Substitutions in a minibinder against an Alteromonadaceae methyltransferase domain-containing protein

The site on this methyltransferase domain-containing protein from Alteromonadaceae mixes greasy side chains with acidic and basic ones. A binder has to cover nonpolar surface without stranding the charges beside it. All structures and effects described here came from a structural model and remain unverified predictions.

Target: MLITKVKTKFKQFLRSLKLNKPAHNQFIFGQKLLSDIALDFTIKNLAFSSVLDIGSGAGVHADIFASEGKSVTRFDFGKSRAYTDKNDVIVGDFVNYEFSDKYDLVWASHVLEHTIHTHEFLTKLLAVSSKNGFVAITVPPAKSEFVGGHVTLWTPALLLYRMVLAGFDCKEAVVLNYGYNISVICPAKRNQMEMNDLAWDFNDIERLSEWLPDDIVPRMDGARYGKTYRSTETYLF

Starting binder: SDDEMDDDEMEAFLAGLFAATAAGDPAAIERLAEEYVDNFPAGLARDDDDKAYIRFRLYGWIRENIAQ

A model of the two together, with the target as the first chain:
């Protein structure tokens, strides 16, 4: 291939990066809101009637889902300063709470990073999902500084990995990386993984690859960051 | 500038990729790509998340146009 032709194609590639970066300073829901891209994605692209909003806080996400005609169950630990919605909220510890229902969308925005029993939390998310349901998890990106209440640090790859270990089939997961949010929106499908098949070495990613998105294939010399997917018009980073 | 790639840096990068490909040296391709991303203009790559996105896109482009 002639270097001149490759240079032209590479300039076009670089320009596509610049043109595809979204302007994240516009407010989709008329206010600055955590998880706003994931919220917009689920409303526009998924078919669901019921929502379990875990860590519902002041109820802002729940209110938006309700305004879209969804049946919303609000769940909160009940001790956060952000929790201001008391009379229509189930208060409890999510991992230990016995739900009588299944939900079409299980929504966990900025909750997982607070969990000490993270594996059990993730398995519970799947357990409360209805057949053909979805789980949407959003966490802040990893930082090197202390943040009170944050007891786990997350990357897009680690979140997918921990979800697969917890029983999720993440093959069709949507991964969004935007501002203070890493969102994974995943069908509530169970994988066939057996914990005893794992060696806890770098080869485990290949062993689990059938339940990871195709465009997030780790390198054999150590896992490398996979593709971050967003909607085509607004939210590429 | 902070919002554009330097033409000389781009040409050196592409030349390095061709040399590494001709040598059959995928580790050199990876090193070149990582270094190029790490030195991306601040106007285009403001933080580690931007760099991770650009890295992913760059590896795809290299596979399609250079090392495929």

The 68-residue starting binder had no reliably modelled placement on the target. All substitutions were in the binder.

Variant 1. Phenylalanine was put in place of Met5, in a loop, and histidine in place of Glu64, in helix 3; neither old residue had assignable contacts. The pair was predicted to boost binding and was carried forward. Phe5 lay against target Leu14, and His64 against target Glu68 and Gly69. Removing an acid beside Glu68 may have relieved repulsion, although the substitutions were not separated.

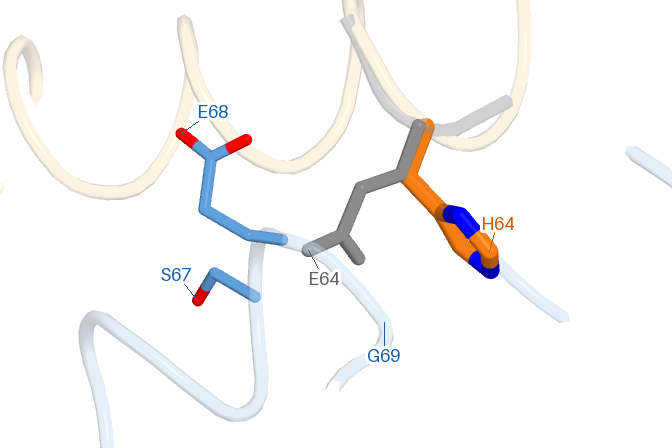
Histidine (orange) in place of Glu64 (gray), with target Ser67, Glu68 and Gly69 in blue. These views use one predicted model apiece and draw its polar contacts as dashes; the text goes by what most predictions agree on, which may be fewer bonds.

Variant 2. This had phenylalanine in place of loop residue Leu44, which touched target Lys18, and glutamate in place of Arg57. That helix 3 arginine lay against target Phe13, Leu17 and Ile64, hydrogen-bonded to Ser16 and Ser67, and formed a salt bridge with Asp63. Predicted binding diminished sharply, and no dependable placement remained. Charge reversal opposite target Asp63 was a likely contributor.

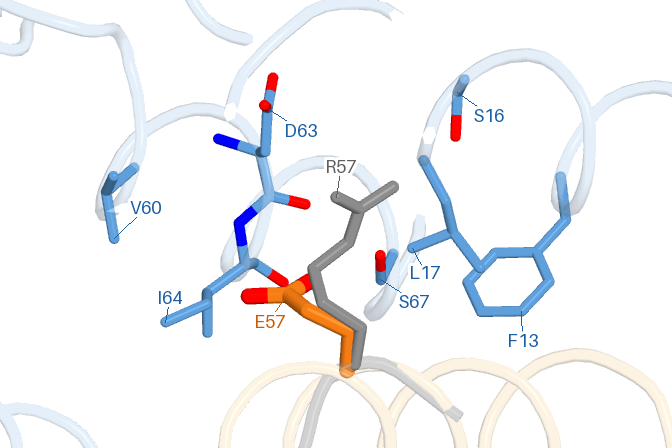
Glutamate in place of Arg57, with target Phe13, Ser16, Asp63 and Ser67.

Variant 3. Helix 3 received tyrosine in place of Asp49, which touched target Phe27, and arginine in place of Phe56, which touched target Leu39 and Ile64. These were predicted to diminish binding greatly. The model could not position the binder, perhaps because a charge had entered a nonpolar patch.

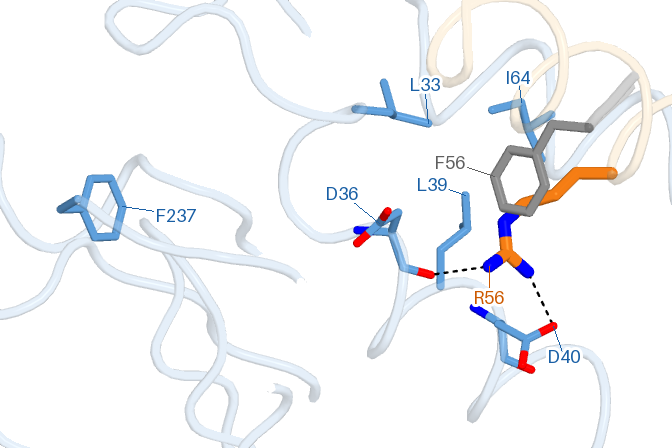
Arginine in place of Phe56, with target Leu33, Leu39 and Ile64.

Variant 4. Tyrosine stood in place of Leu14, which met target Val6, Lys7 and Phe10 from helix 1, and proline in place of Leu58, which met target Phe10 and Phe13. A large drop in binding was predicted, with no settled arrangement. Proline probably disrupted helix 3, and tyrosine may have been too bulky.

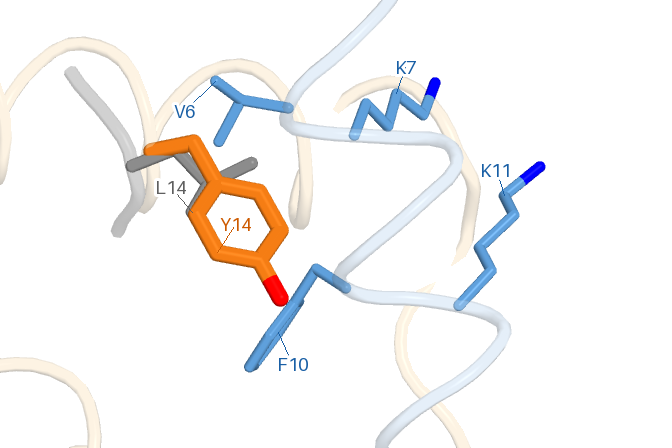
Tyrosine in place of Leu14, with target Val6, Lys7 and Phe10.

Variant 5. Isoleucine went in place of Leu44, whose backbone hydrogen-bonded to target Lys21, and glutamate in place of His64, beside target Glu68 and Gly69. The combination was predicted to diminish binding severely. Docking became uncertain, as in the starting binder, consistent with repulsion by target Glu68, though isoleucine's branching could also have mattered.

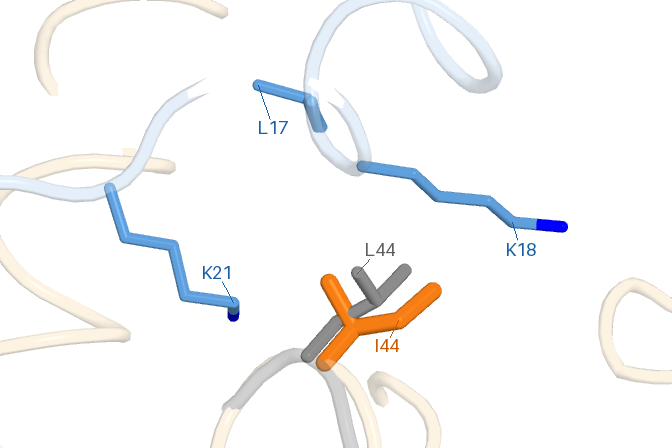
Isoleucine in place of Leu44, with target Leu17, Lys18 and Lys21.

Variant 6. Glutamate was placed both in place of Arg57, the partner of target Asp63, and in place of Gly60, which grazed target Ser67 and Glu68. Modelled binding diminished steeply, leaving no trustworthy complex. Both new acids would have faced acidic target residues, suggesting repulsion.

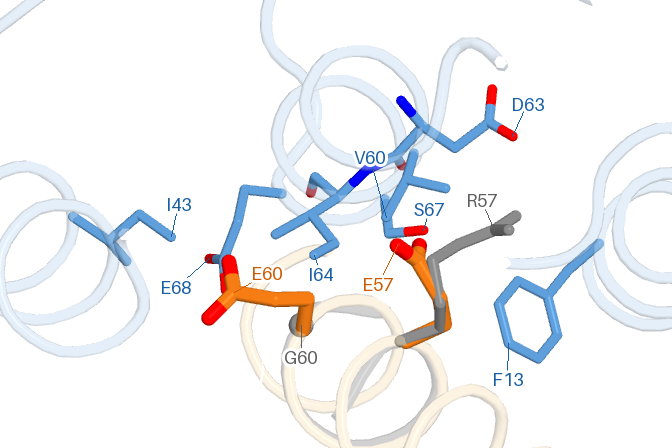
Glutamates in place of Arg57 and Gly60, with target Asp63, Ser67 and Glu68.

Variant 7. The substitutions were phenylalanine in place of Tyr36, which met target Phe10 from helix 2, and leucine in place of Ile66, which brushed target Val6. They were predicted to diminish binding greatly, and the binder's placement became unreliable. The contacts did not explain so large an effect from such conservative changes.

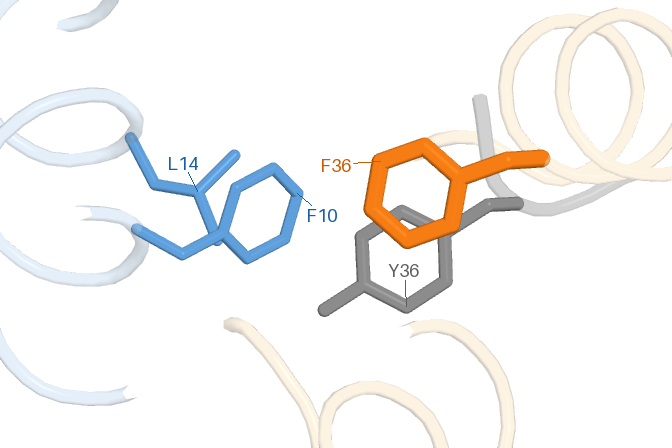
Phenylalanine in place of Tyr36, with target Phe10 and Leu14.

Variant 8. Leucine was put in place of Phe18, which touched target Ile3 and Val6 from helix 1, and serine in place of Ala52, which had no lasting target contact. This pair was predicted to boost binding greatly and became the best design so far. Leu18 kept only the Ile3 contact, while binder Ile66 settled against target Val6 and binder Phe56 reached target Asp36. Ser52 made no steady contact. The smaller leucine may have allowed closer seating, but neither substitution was tested alone.

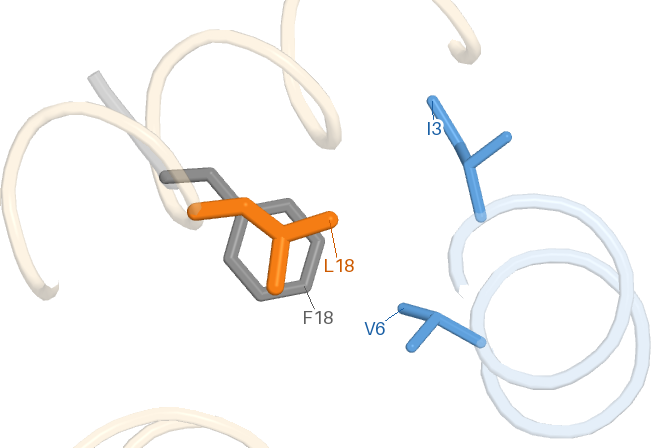
Leucine in place of Phe18, with target Ile3 and Val6.

Variant 9. This carried methionine in place of Phe5, which rested on target Leu14, and aspartate in place of Ser52, which lacked a steady partner. Binding was expected to diminish sharply. Met5 only skimmed Leu14, Asp52 found no partner, and the binder's N-terminus lost polar links to target Arg15 and Lys18. The ring may have held that end down.

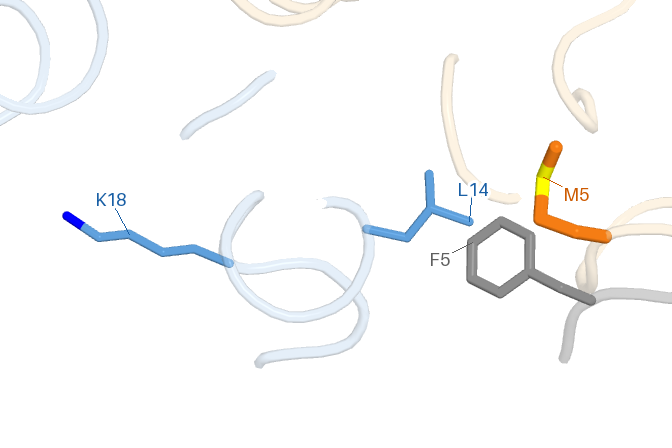
Methionine in place of Phe5, with target Leu14 and Lys18.

Variant 10. Glycine went in place of Phe56, whose partners included target Leu33, Leu39 and Ile64, and methionine in place of His64, next to target Glu68. The model predicted greatly diminished binding and found no convincing placement. Glycine presumably left the nonpolar patch uncovered and loosened helix 3.

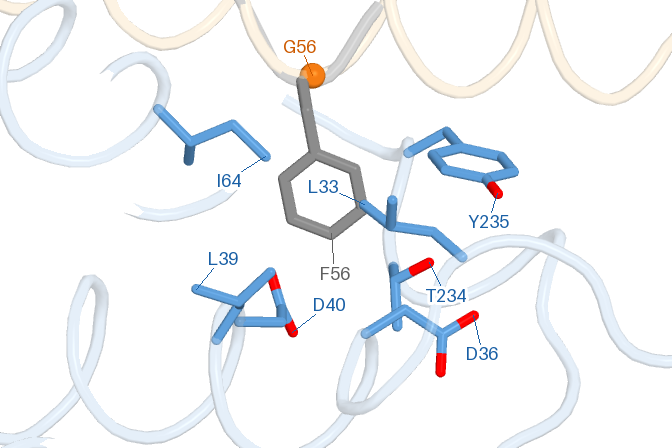
Glycine in place of Phe56, with target Leu33, Leu39 and Ile64.

Variant 11. Valine was introduced in place of both Phe5, on target Leu14, and Ile29, on target Phe237. Predicted binding diminished considerably. Both valines kept those contacts, yet the N-terminal links to target Arg15 and Lys18 vanished again. This too suggested that a large ring at position 5 steadied the loop.

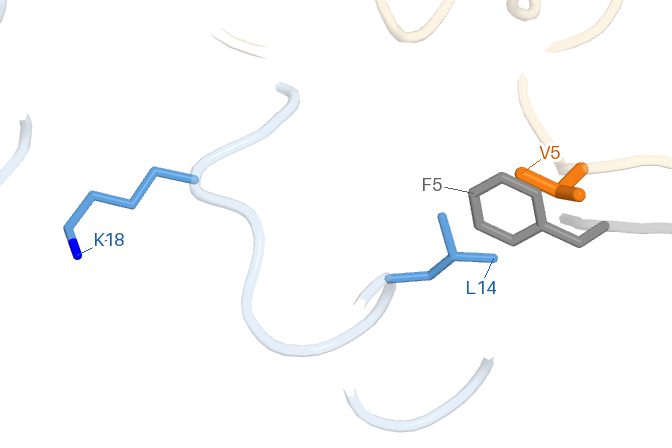
Valine in place of Phe5, with target Leu14 and Lys18.

Variant 12. Helix 3 took asparagine in place of Tyr53, which touched target Pro22, Val60 and Ile64, and isoleucine in place of Leu58, against target Phe10 and Phe13. Together they were predicted to diminish binding severely, leaving the interface undefined. Asparagine was probably too short and polar for that surface, and isoleucine may have fitted the helix less well.

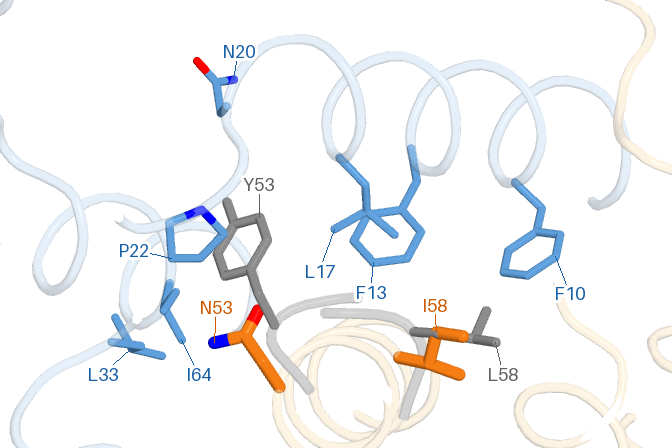
Asparagine in place of Tyr53 and isoleucine in place of Leu58, with target Phe10, Phe13, Pro22 and Ile64.

Variant 13. Glutamine stood in place of Glu11, which formed a salt bridge with target Lys7, and phenylalanine in place of Tyr53, against target Pro22, Val60 and Ile64. A large loss of binding was predicted. The binder shifted: Gln11 hydrogen-bonded to Lys7, and Phe53 lay on target Leu17, Lys21 and Pro22. The missing charge or the missing hydroxyl may have altered the alignment.

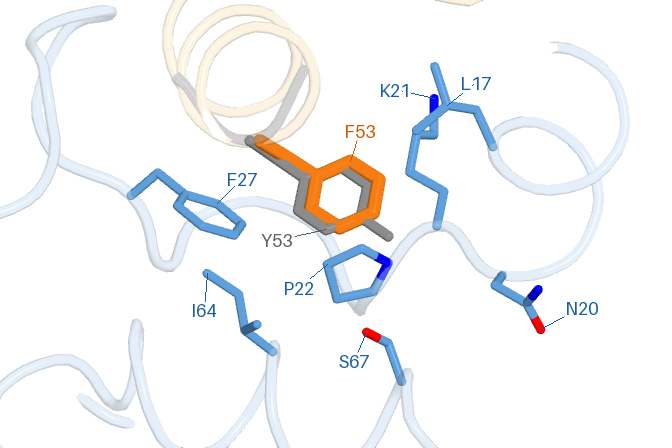
Phenylalanine in place of Tyr53, with target Leu17, Lys21, Pro22 and Ile64.

Variant 14. Helix 2 received lysine in place of Glu30, which grazed target Leu236 and Phe237, and aspartate in place of Glu34, which had no steady partner. These were predicted to diminish binding greatly. Lys30 only brushed Phe237 and Asp34 remained unpaired, while binder Tyr53 and Phe56 lost touch with target Ile64 and Asp36, respectively. The local contacts offered no explanation.

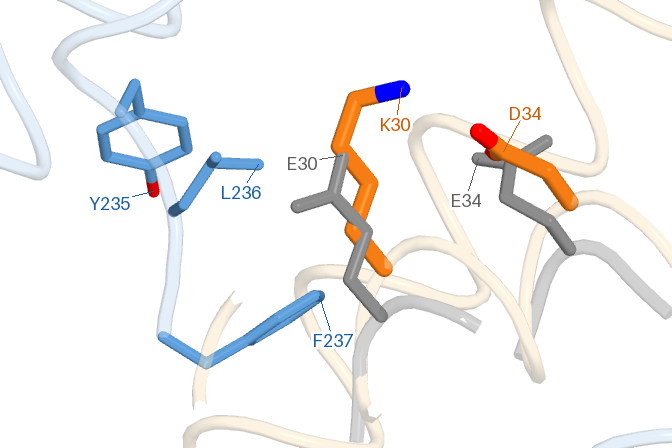
Lysine in place of Glu30 and aspartate in place of Glu34, with target Leu236 and Phe237.

Variant 15. Glutamate was put in place of Asp3, a loop residue without lasting contacts, and leucine in place of Asp49, which now touched target Lys32. A large boost in binding was predicted, making this the best design so far. Leu49 nestled among target Pro22, His24, Gln31, Lys32 and Leu33, and binder Tyr53 gained a hydrogen bond to target Asp63. Glu3 made a backbone hydrogen bond to target Lys18, while earlier N-terminal links disappeared. Burying leucine plausibly outweighed those losses, though its contribution was not isolated.

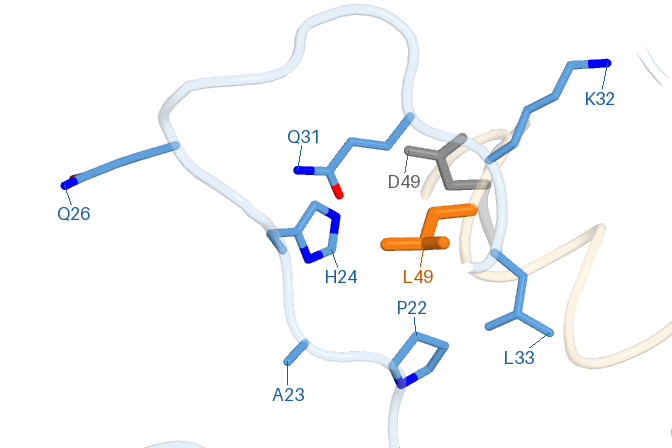
Leucine in place of Asp49, with target Pro22, His24, Gln31, Lys32 and Leu33.

Variant 16. This had tyrosine in place of Met10, which touched target Lys7, Phe10, Lys11 and Leu14, and lysine in place of Arg57, which bonded to target Ser16, Asp63 and Ser67. The pair was predicted to diminish binding. The binder shifted, Tyr10 lost the Lys11 contact, and Lys57 paired with target Glu68 instead. Lysine apparently could not reproduce arginine's hydrogen-bond network despite sharing its charge.

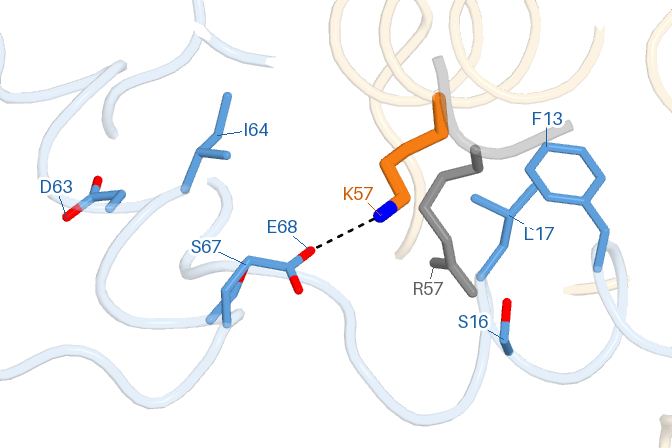
Lysine in place of Arg57, with target Ser16, Asp63, Ser67 and Glu68.

Variant 15 was the best design overall, with a confidently modelled interface and far stronger predicted binding than the starting binder. It carried Glu3, Phe5, Leu18, Leu49, Ser52 and His64.

Final binder: SDEEFDDDEMEAFLAGLLAATAAGDPAAIERLAEEYVDNFPAGLARDDLDKSYIRFRLYGWIRHNIAQ

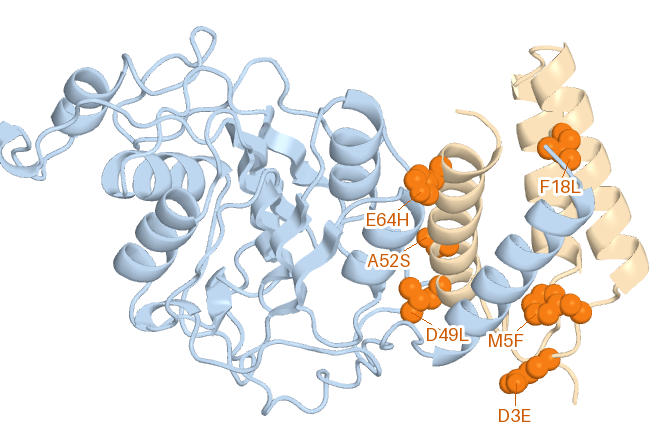
The final complex, with the target pale blue, the binder pale orange and substituted side chains as orange spheres.

Because substitutions came in pairs, individual preferences remained inferences. The predictions favored nonpolar cover for the target's N-terminal helix, from binder Phe5, Met10, Leu14, Leu18, Tyr36, Leu58 and Trp61, with binder Asp7 and Glu11 pairing with nearby lysines. On helix 3 they favored leucine at 49 beside target Pro22 and Leu33, tyrosine at 53 and phenylalanine at 56 against target Ile64, and arginine at 57 to join target Ser16, Asp63 and Ser67. They disfavored acids at binder positions 57, 60 and 64, opposite target Asp63 and Glu68, along with proline in helix 3 and loss of the rings at 5, 53 and 56.